A nanobody against the integrase DNA-binding domain of Enterobacterales: design review

The target is an integrase DNA-binding domain-containing protein from Enterobacterales, and the chain shown may be one domain of it. The binder is a nanobody of 113 residues. Both chains are numbered sequentially from their first residue, so the nanobody numbers do not follow an antibody scheme.

Target sequence: METFKFTKAKLESLPPAERGQVEYGDTVVNGLRIRIGTSGVKSFCISRKRNGKFIRAILGRFPDLSIDNARAKALEVLG

Starting binder sequence: DVQLQASGGGSVQAGGSLRLSCVASQNISSFPWMGWYRQVPGSQRERVALIFDDDIVYAGSVEGRFTISRDNAKNSIYLQMNNLKPEDSAVYYCRAYDGRSYWGQGTQVTVSS

Folding the sequences together gives this model.
């Protein structure tokens, strides 16, 4: 899975998917992801395998939900 | 409008190496993200590697084998491809994005077993 440190500049300029959706993971918070479709809409989500189970949830849209708040929410859920 | 020229493709045996180049017609410092994609006939184009300044994202299938780099002074990005496998055979395209996508012409990479 492709990862990079989320910053406002990178997420604002992230190219839309060519088709379907693509996801990128945050290097700061393991399990936090940004999902982007062909429209350019960006949604924070979590996905992490823990004790043989996946935890998956949608947290909110970038930039309405900030990177710091998305990280905080991800840590609460993935904790 | 931006013109992108990709080159460096060719035929190589499995385990070999190739280096792709993509030269832009204007200063690439104005593109936050640039990258390499590839397409096998009958399939959709897939992401191979993206670069934003010094931050790099690789597709899992190429991580550890491919290296993307960016040289703003030469208006170029590169893809060093090591330990090539037959499944890496594809037409490789470069992309620049500034709110619009600019695509280069493809360069063919063929890896024989």
């Amino acid at each position: 899975m492709e990862t990079f440190k989320f910053t406002k500049a990178k997420l604002e300029s992230l190219p839309p998917a060519e088709r379907g959706q693509v996801e990128y993971g945050d290097t700061v918070v393991n399990g936090l992801r940004i999902r982007i479709g062909t429209s350019g809409v960006k949604s924070f989500c979590i996905s992490r395998k823990r004790n043989g189970k996946f935890i998956r949830a949608i947290l909110g849209r970038f930039p309405d939900l900030s990177i710091d708040n998305a990280r905080a929410k991800a840590l609460e859920v993935l904790g | 409008d931006v013109q992108l020229q990709a080159s460096g493709g060719g035929s190589v045996q499995a385990g070999g190496s190739l280096r792709l180049s993509c030269v832009a017609s204007q200063n690439i410092s104005s593109f936050p993200w640039m990258g390499w994609y590839r397409q096998v006939p009958g399939s959709q184009r897939e992401r191979v590697a993206l670069i934003f300044d010094d931050d790099i994202v690789y597709a899992g299938s190429v991580e550890g084998r491919f290296t993307i780099s960016r040289d703003n002074a030469k208006n170029s990005i590169y893809l060093q491809m090591n330990n090539l496998k037959p499944e890496d055979s594809a037409v490789y395209y470069c992309r620049a994005y500034d709110g619009r996508s600019y695509w280069g012409q493809g360069t063919q990479v063929t890896v024989s077993s």

Structures and effects alike come from computation, not measurement, and real binding may differ.

The site on the target combines a greasy patch with charged residues. Phe4, Leu14, Pro15 and Pro16 supply the nonpolar surface, Tyr24 adds an aromatic ring on a strand, and Lys10 and Ser13 sit on a helix. Glu2, Glu18 and Arg19 bring charge at the edges. In the starting binder, CDR1 places Pro32 on Ser13 and Trp33 across Phe4, Lys10, Ser13, Leu14 and Pro15. In CDR2, Leu50 meets Tyr24, Phe52 lies against Ala9 and Lys10, Asp55 forms a salt bridge with Lys10, and Val57 touches Glu2, Phe4 and Tyr24. In CDR3, Arg95 pairs with Glu18 and Tyr97 covers Leu14, Pro15 and Pro16. Framework Arg47 forms a salt bridge with Glu2. This binder is the first baseline.

The first mutant has tryptophan in place of Phe52, in CDR2. Following this change, the binder is predicted to bind the target less tightly, and the baseline stays. Phe52 rests on the target's Ala9 and Lys10, whereas the model finds no settled position for the tryptophan. The larger ring system may simply be too bulky for this spot.

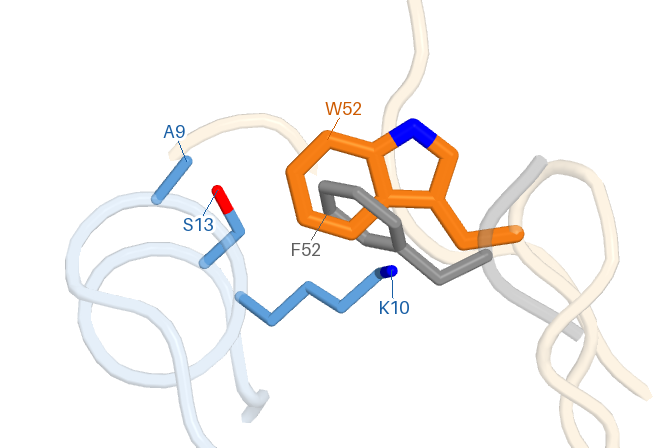
Tryptophan (orange) in place of Phe52 (gray), with target residues Ala9, Lys10 and Ser13 in blue. These views use one predicted model apiece and draw its polar contacts as dashes; the description keeps to bonds found in a majority of the models.

The next mutant pairs tyrosine in place of Phe52 with asparagine in place of Asp55, both in CDR2. If these changes go ahead, the baseline is expected to remain the better binder of the target. Neither new side chain is placed reliably. Asparagine has no charge, so it cannot replace the salt bridge between Asp55 and the target's Lys10, a likely part of the loss. The pair was made together, so the shares cannot be separated.

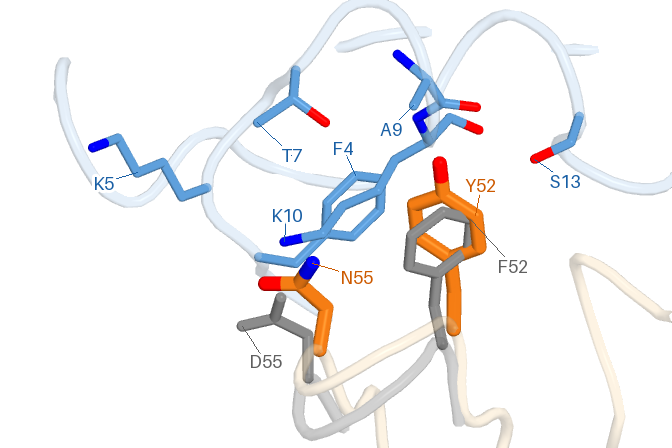
Tyrosine in place of Phe52 and asparagine in place of Asp55, near target residues Phe4, Lys5, Lys10 and Ser13.

Now CDR3: valine in place of Tyr97. Should this change be made, recognition of the target is predicted to deteriorate, so the baseline is kept. Tyr97 covers the target's Leu14, Pro15 and Pro16, while the valine has no dependable pose. Valine is smaller and lacks an aromatic ring, so it probably leaves much of that nonpolar patch uncovered.

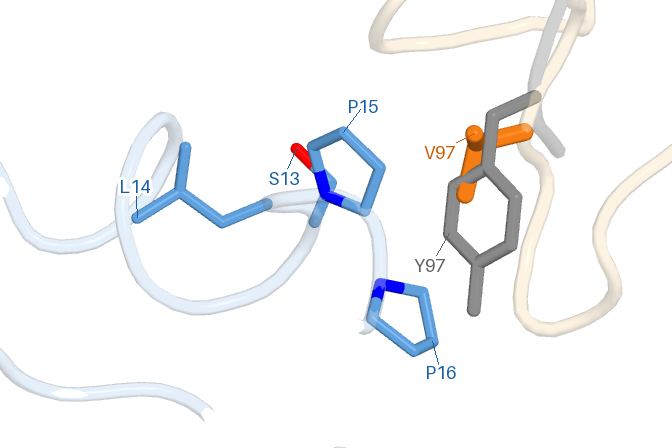
Valine in place of Tyr97, beside target residues Ser13, Leu14, Pro15 and Pro16.

Another mutant carries isoleucine in place of Val57, at the far end of CDR2. Introduced into this binder, the change is predicted to be neutral for binding, and the baseline does not move. Isoleucine keeps the valine's contacts with the target's Glu2, Phe4 and Tyr24, though the binder's Leu50 loses its own contact with Tyr24. The two side chains are both aliphatic and differ little in size, which may be why so little changes.

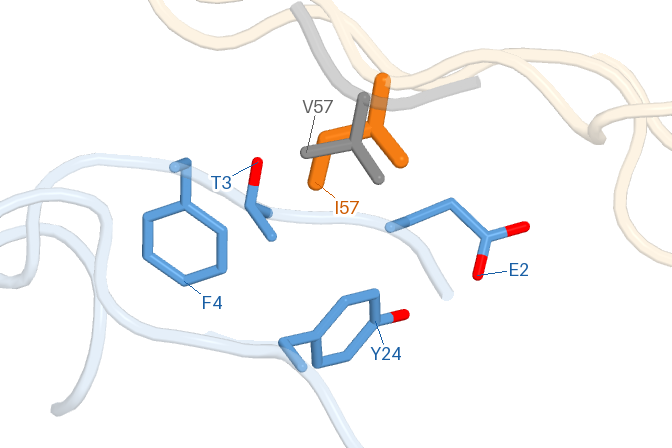
Isoleucine in place of Val57, with target residues Glu2, Thr3, Phe4 and Tyr24.

Two loops change at once in the following mutant: tyrosine in place of Phe52 and tryptophan in place of Tyr97. The double substitution is predicted to reduce affinity for the target, and the baseline stands. Neither residue has a trustworthy position, so the contacts of Phe52 with Ala9 and Lys10, and of Tyr97 with Leu14, Pro15 and Pro16, are no longer assured. Tryptophan is aromatic but bulkier than tyrosine, and its own effect cannot be read from this pair.

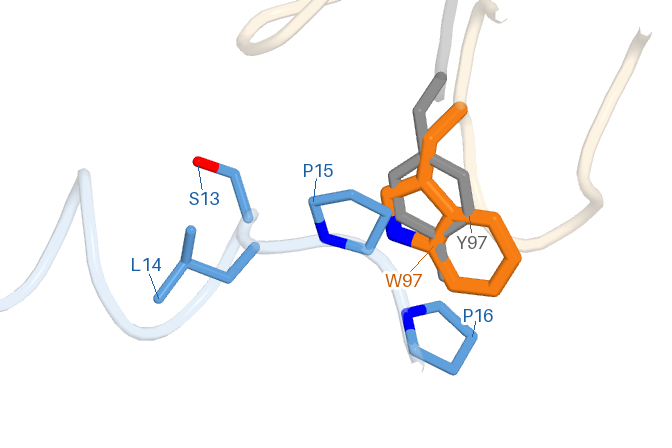
Tryptophan in place of Tyr97, one of this mutant's two changes, near target residues Ser13, Leu14, Pro15 and Pro16.

Position 52 is changed again, to isoleucine in place of Phe52. Following this change, the binder is predicted to bind the target more tightly, and this mutant becomes the baseline. Ile52 touches the target's Phe4, Lys10 and Leu14, where Phe52 had Ala9 and Lys10. Nearby, Asp54 gains a salt bridge with Lys10, Asp53 also meets Lys10, and Arg95 reaches Pro15. Trp33 gives up its contacts with Phe4 and Lys10, including a hydrogen bond to the Lys10 backbone. A compact aliphatic side chain appears to suit the nonpolar surface of Phe4 and Leu14.

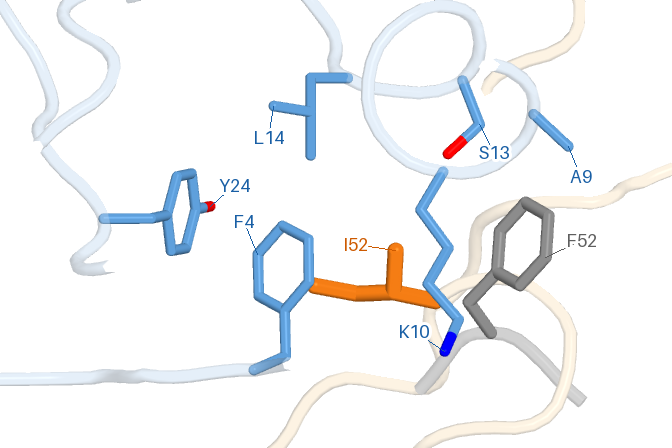
Isoleucine in place of Phe52, among target residues Phe4, Lys10, Ser13 and Leu14.

On this new baseline, leucine goes in place of Ile52 together with leucine in place of Arg95 in CDR3. If both changes go ahead, the baseline is expected to be much the better binder of the target. Ile52 contacts Phe4, Lys10 and Leu14, and Arg95 contacts Pro15 and hydrogen-bonds to the Pro16 backbone. Neither leucine is placed with any certainty. Leucine cannot make the arginine's side-chain hydrogen bond, which may contribute, but the pair does not show which change costs more.

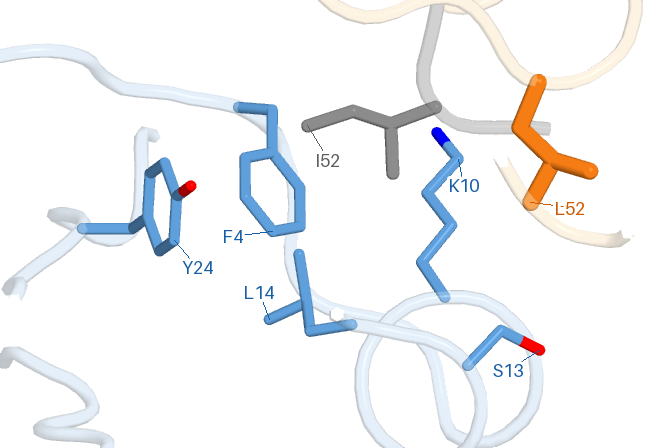
Leucine in place of Ile52, one of this mutant's two changes, near target residues Phe4, Lys10, Ser13 and Leu14.

Histidine in place of Ser101, late in CDR3, is the next change. Should it be made, recognition of the target is predicted to deteriorate sharply, and the baseline is retained. Ser101 only grazes the target's Pro15, and the histidine has no clear pose. Histidine is much larger than serine, so crowding is a plausible cause, though the contacts do not prove it.

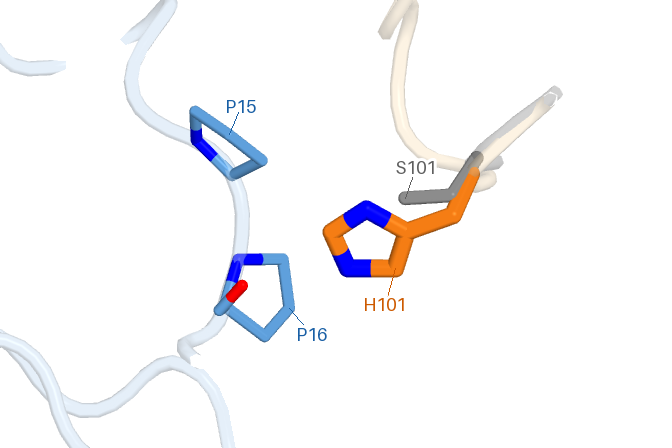
Histidine in place of Ser101, close to target residues Pro15 and Pro16.

The next mutant combines phenylalanine in place of Leu50 with glutamate in place of Asp55, both in CDR2. Introduced into this binder, the pair is predicted to be a large improvement for binding, and it becomes the baseline. Phe50 keeps the contact with the target's Tyr24. Glu55 keeps the salt bridge with Lys10 and adds contact with Phe4 and a hydrogen bond to the Lys5 backbone. Glutamate carries the same charge on a longer side chain, which may help it reach further. The gain belongs to the pair, since neither change is tested alone.

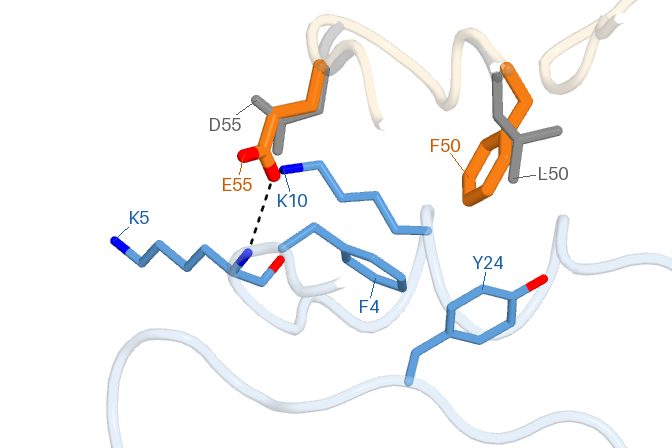
Phenylalanine in place of Leu50 and glutamate in place of Asp55, with target residues Phe4, Lys5, Lys10 and Tyr24.

Isoleucine in place of Val57 returns, now on the improved baseline. The substitution is predicted to reduce affinity for the target, so valine stays. Ile57 still touches Glu2 and Phe4, as Val57 does, but its neighbors shift: Ile52 swaps Phe4 for Ser13, and Glu55 loses its hydrogen bond to the Lys5 backbone. The slightly larger side chain may disturb the rearranged loop.

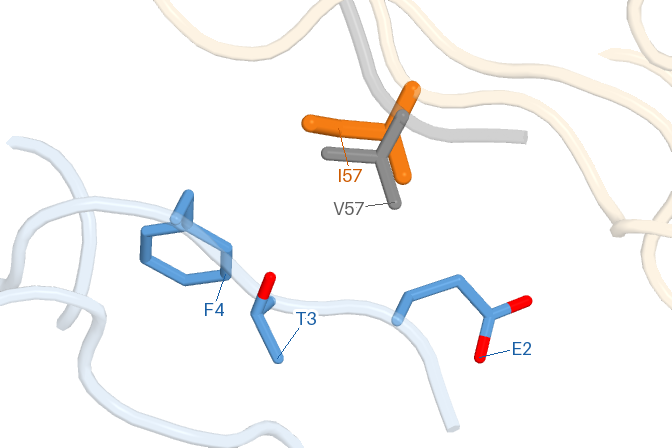
Isoleucine in place of Val57 in the updated binder, with target residues Glu2, Thr3 and Phe4.

Next comes tyrosine in place of Ile52, alone. Following this change, the binder is predicted to bind the target far less tightly, and the baseline holds. Ile52's contacts with Phe4, Lys10 and Leu14 are replaced by a side chain with no defined position. Tyrosine is bulkier and more polar, a likely poor match for the space isoleucine fills.

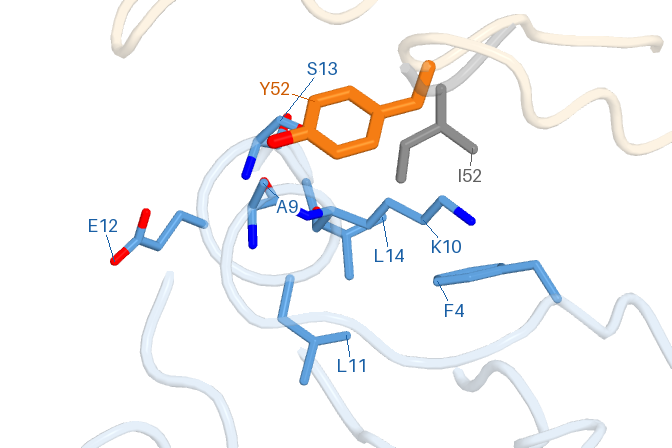
Tyrosine in place of Ile52, near target residues Phe4, Lys10, Ser13 and Leu14.

Histidine in place of Ser101 is also tried again on this baseline. If the change goes ahead, the baseline is expected to be by far the better binder of the target. Ser101 has no lasting contact here, while His101 does rest on the target's Pro16. The added contact therefore does not explain the loss; the histidine's bulk may carry a cost elsewhere.

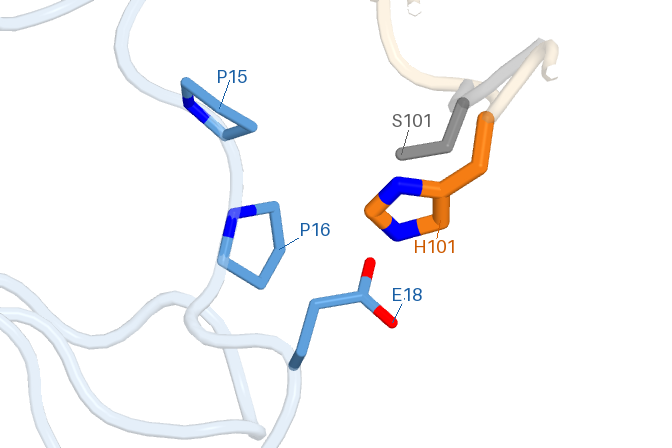
Histidine in place of Ser101 in the updated binder, with target residues Pro15, Pro16 and Glu18.

Another mutant puts asparagine in place of Tyr97. Should this change be made, recognition of the target is predicted to deteriorate badly, and the baseline is unchanged. Tyr97 now spans Ser13, Leu14, Pro15 and Pro16, and asparagine finds no reliable place among them. It is small, polar and without a ring, so it is probably a poor cover for a mostly nonpolar patch.

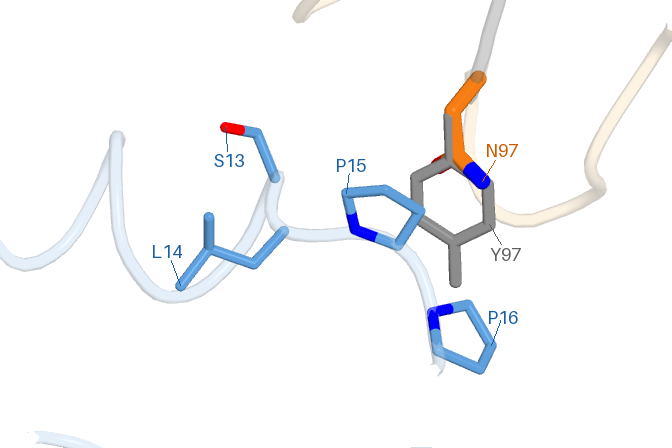
Asparagine in place of Tyr97, beside target residues Ser13, Leu14, Pro15 and Pro16.

Threonine in place of Ile56 changes a CDR2 residue between two contact positions. Introduced into this binder, it is predicted to be an improvement for binding, and the mutant becomes the baseline. Neither Ile56 nor Thr56 keeps a steady contact with the target, so the contacts leave this gain unexplained.

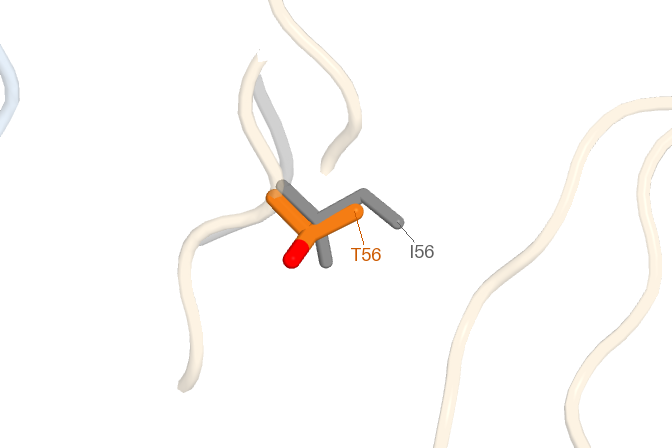
Threonine in place of Ile56, with no target residue close enough to be drawn.

In CDR1, leucine goes in place of Pro32. The substitution is predicted to reduce affinity for the target greatly, and proline is kept. Pro32 sits against the target's Ser13, while the leucine's position is unclear. Proline is more rigid than leucine, so the loop may lose a shape it needs.

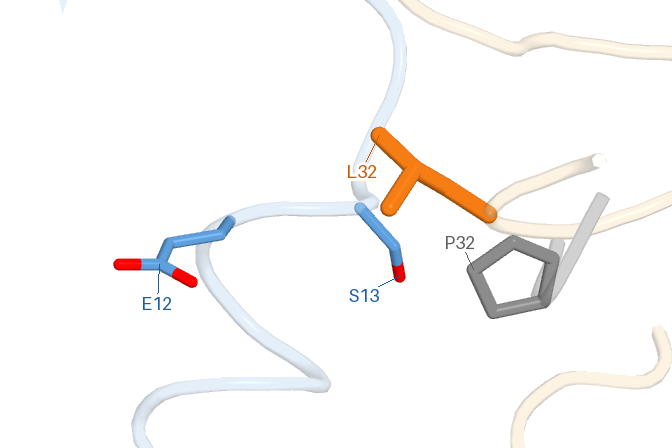
Leucine in place of Pro32, with target residues Glu12 and Ser13.

The last mutant joins tyrosine in place of Ile52 with tryptophan in place of Arg95. Following these changes, the binder is predicted to bind the target far less tightly, and the baseline stays. Neither aromatic side chain has a settled pose, putting at risk Ile52's contacts with Phe4, Lys10 and Leu14 and Arg95's with Pro15 and the Pro16 backbone. Tyrosine at position 52 is already predicted to be harmful alone; the tryptophan's share remains unknown.

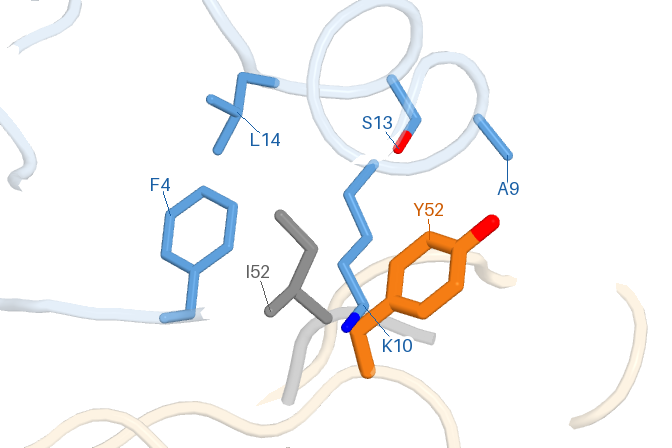
Tyrosine in place of Ile52, one of this mutant's two changes, near target residues Phe4, Lys10, Ser13 and Leu14.

The best design is therefore the baseline carrying Phe50, Ile52, Glu55 and Thr56, predicted to bind far more tightly than the starting binder.

Final binder sequence: DVQLQASGGGSVQAGGSLRLSCVASQNISSFPWMGWYRQVPGSQRERVAFIIDDETVYAGSVEGRFTISRDNAKNSIYLQMNNLKPEDSAVYYCRAYDGRSYWGQGTQVTVSS

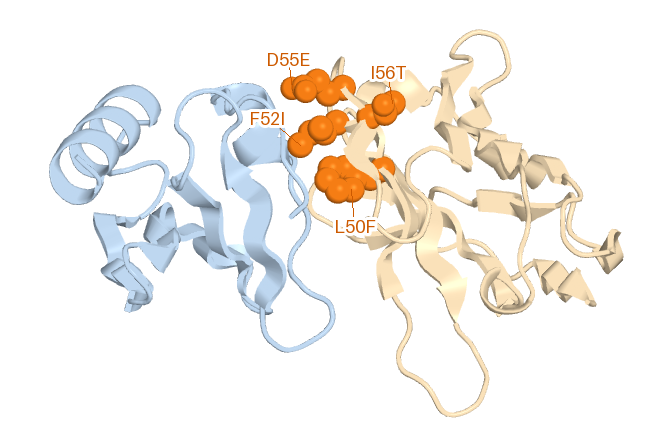
The whole final complex, target in pale blue and binder in pale orange, with the changed side chains as orange spheres.

For this target, the predictions favor a binder that covers the nonpolar patch and answers the charges around it. At position 52, isoleucine is the favored fit against Phe4, Lys10 and Leu14; tryptophan and tyrosine are best avoided, and leucine is doubtful, having been tried only alongside a change at Arg95. Position 97 favors tyrosine over Leu14, Pro15 and Pro16, since valine and asparagine both fare worse. Acidic side chains in CDR2 suit Lys10: Asp54 and Glu55 both form salt bridges with it. Glu55 and Phe50 are worth keeping together, as their gain is shared. Val57 is the safer choice beside Glu2 and Phe4, Pro32 should stay against Ser13, and Ser101 should stay small. Arg95 looks worth keeping for Pro15 and the Pro16 backbone, though it was changed only in company with position 52. In the framework, Arg47 pairs with Glu2 and Arg45 with Glu18, and both are sensible to preserve. Thr56 is favored too, for reasons the contacts do not show.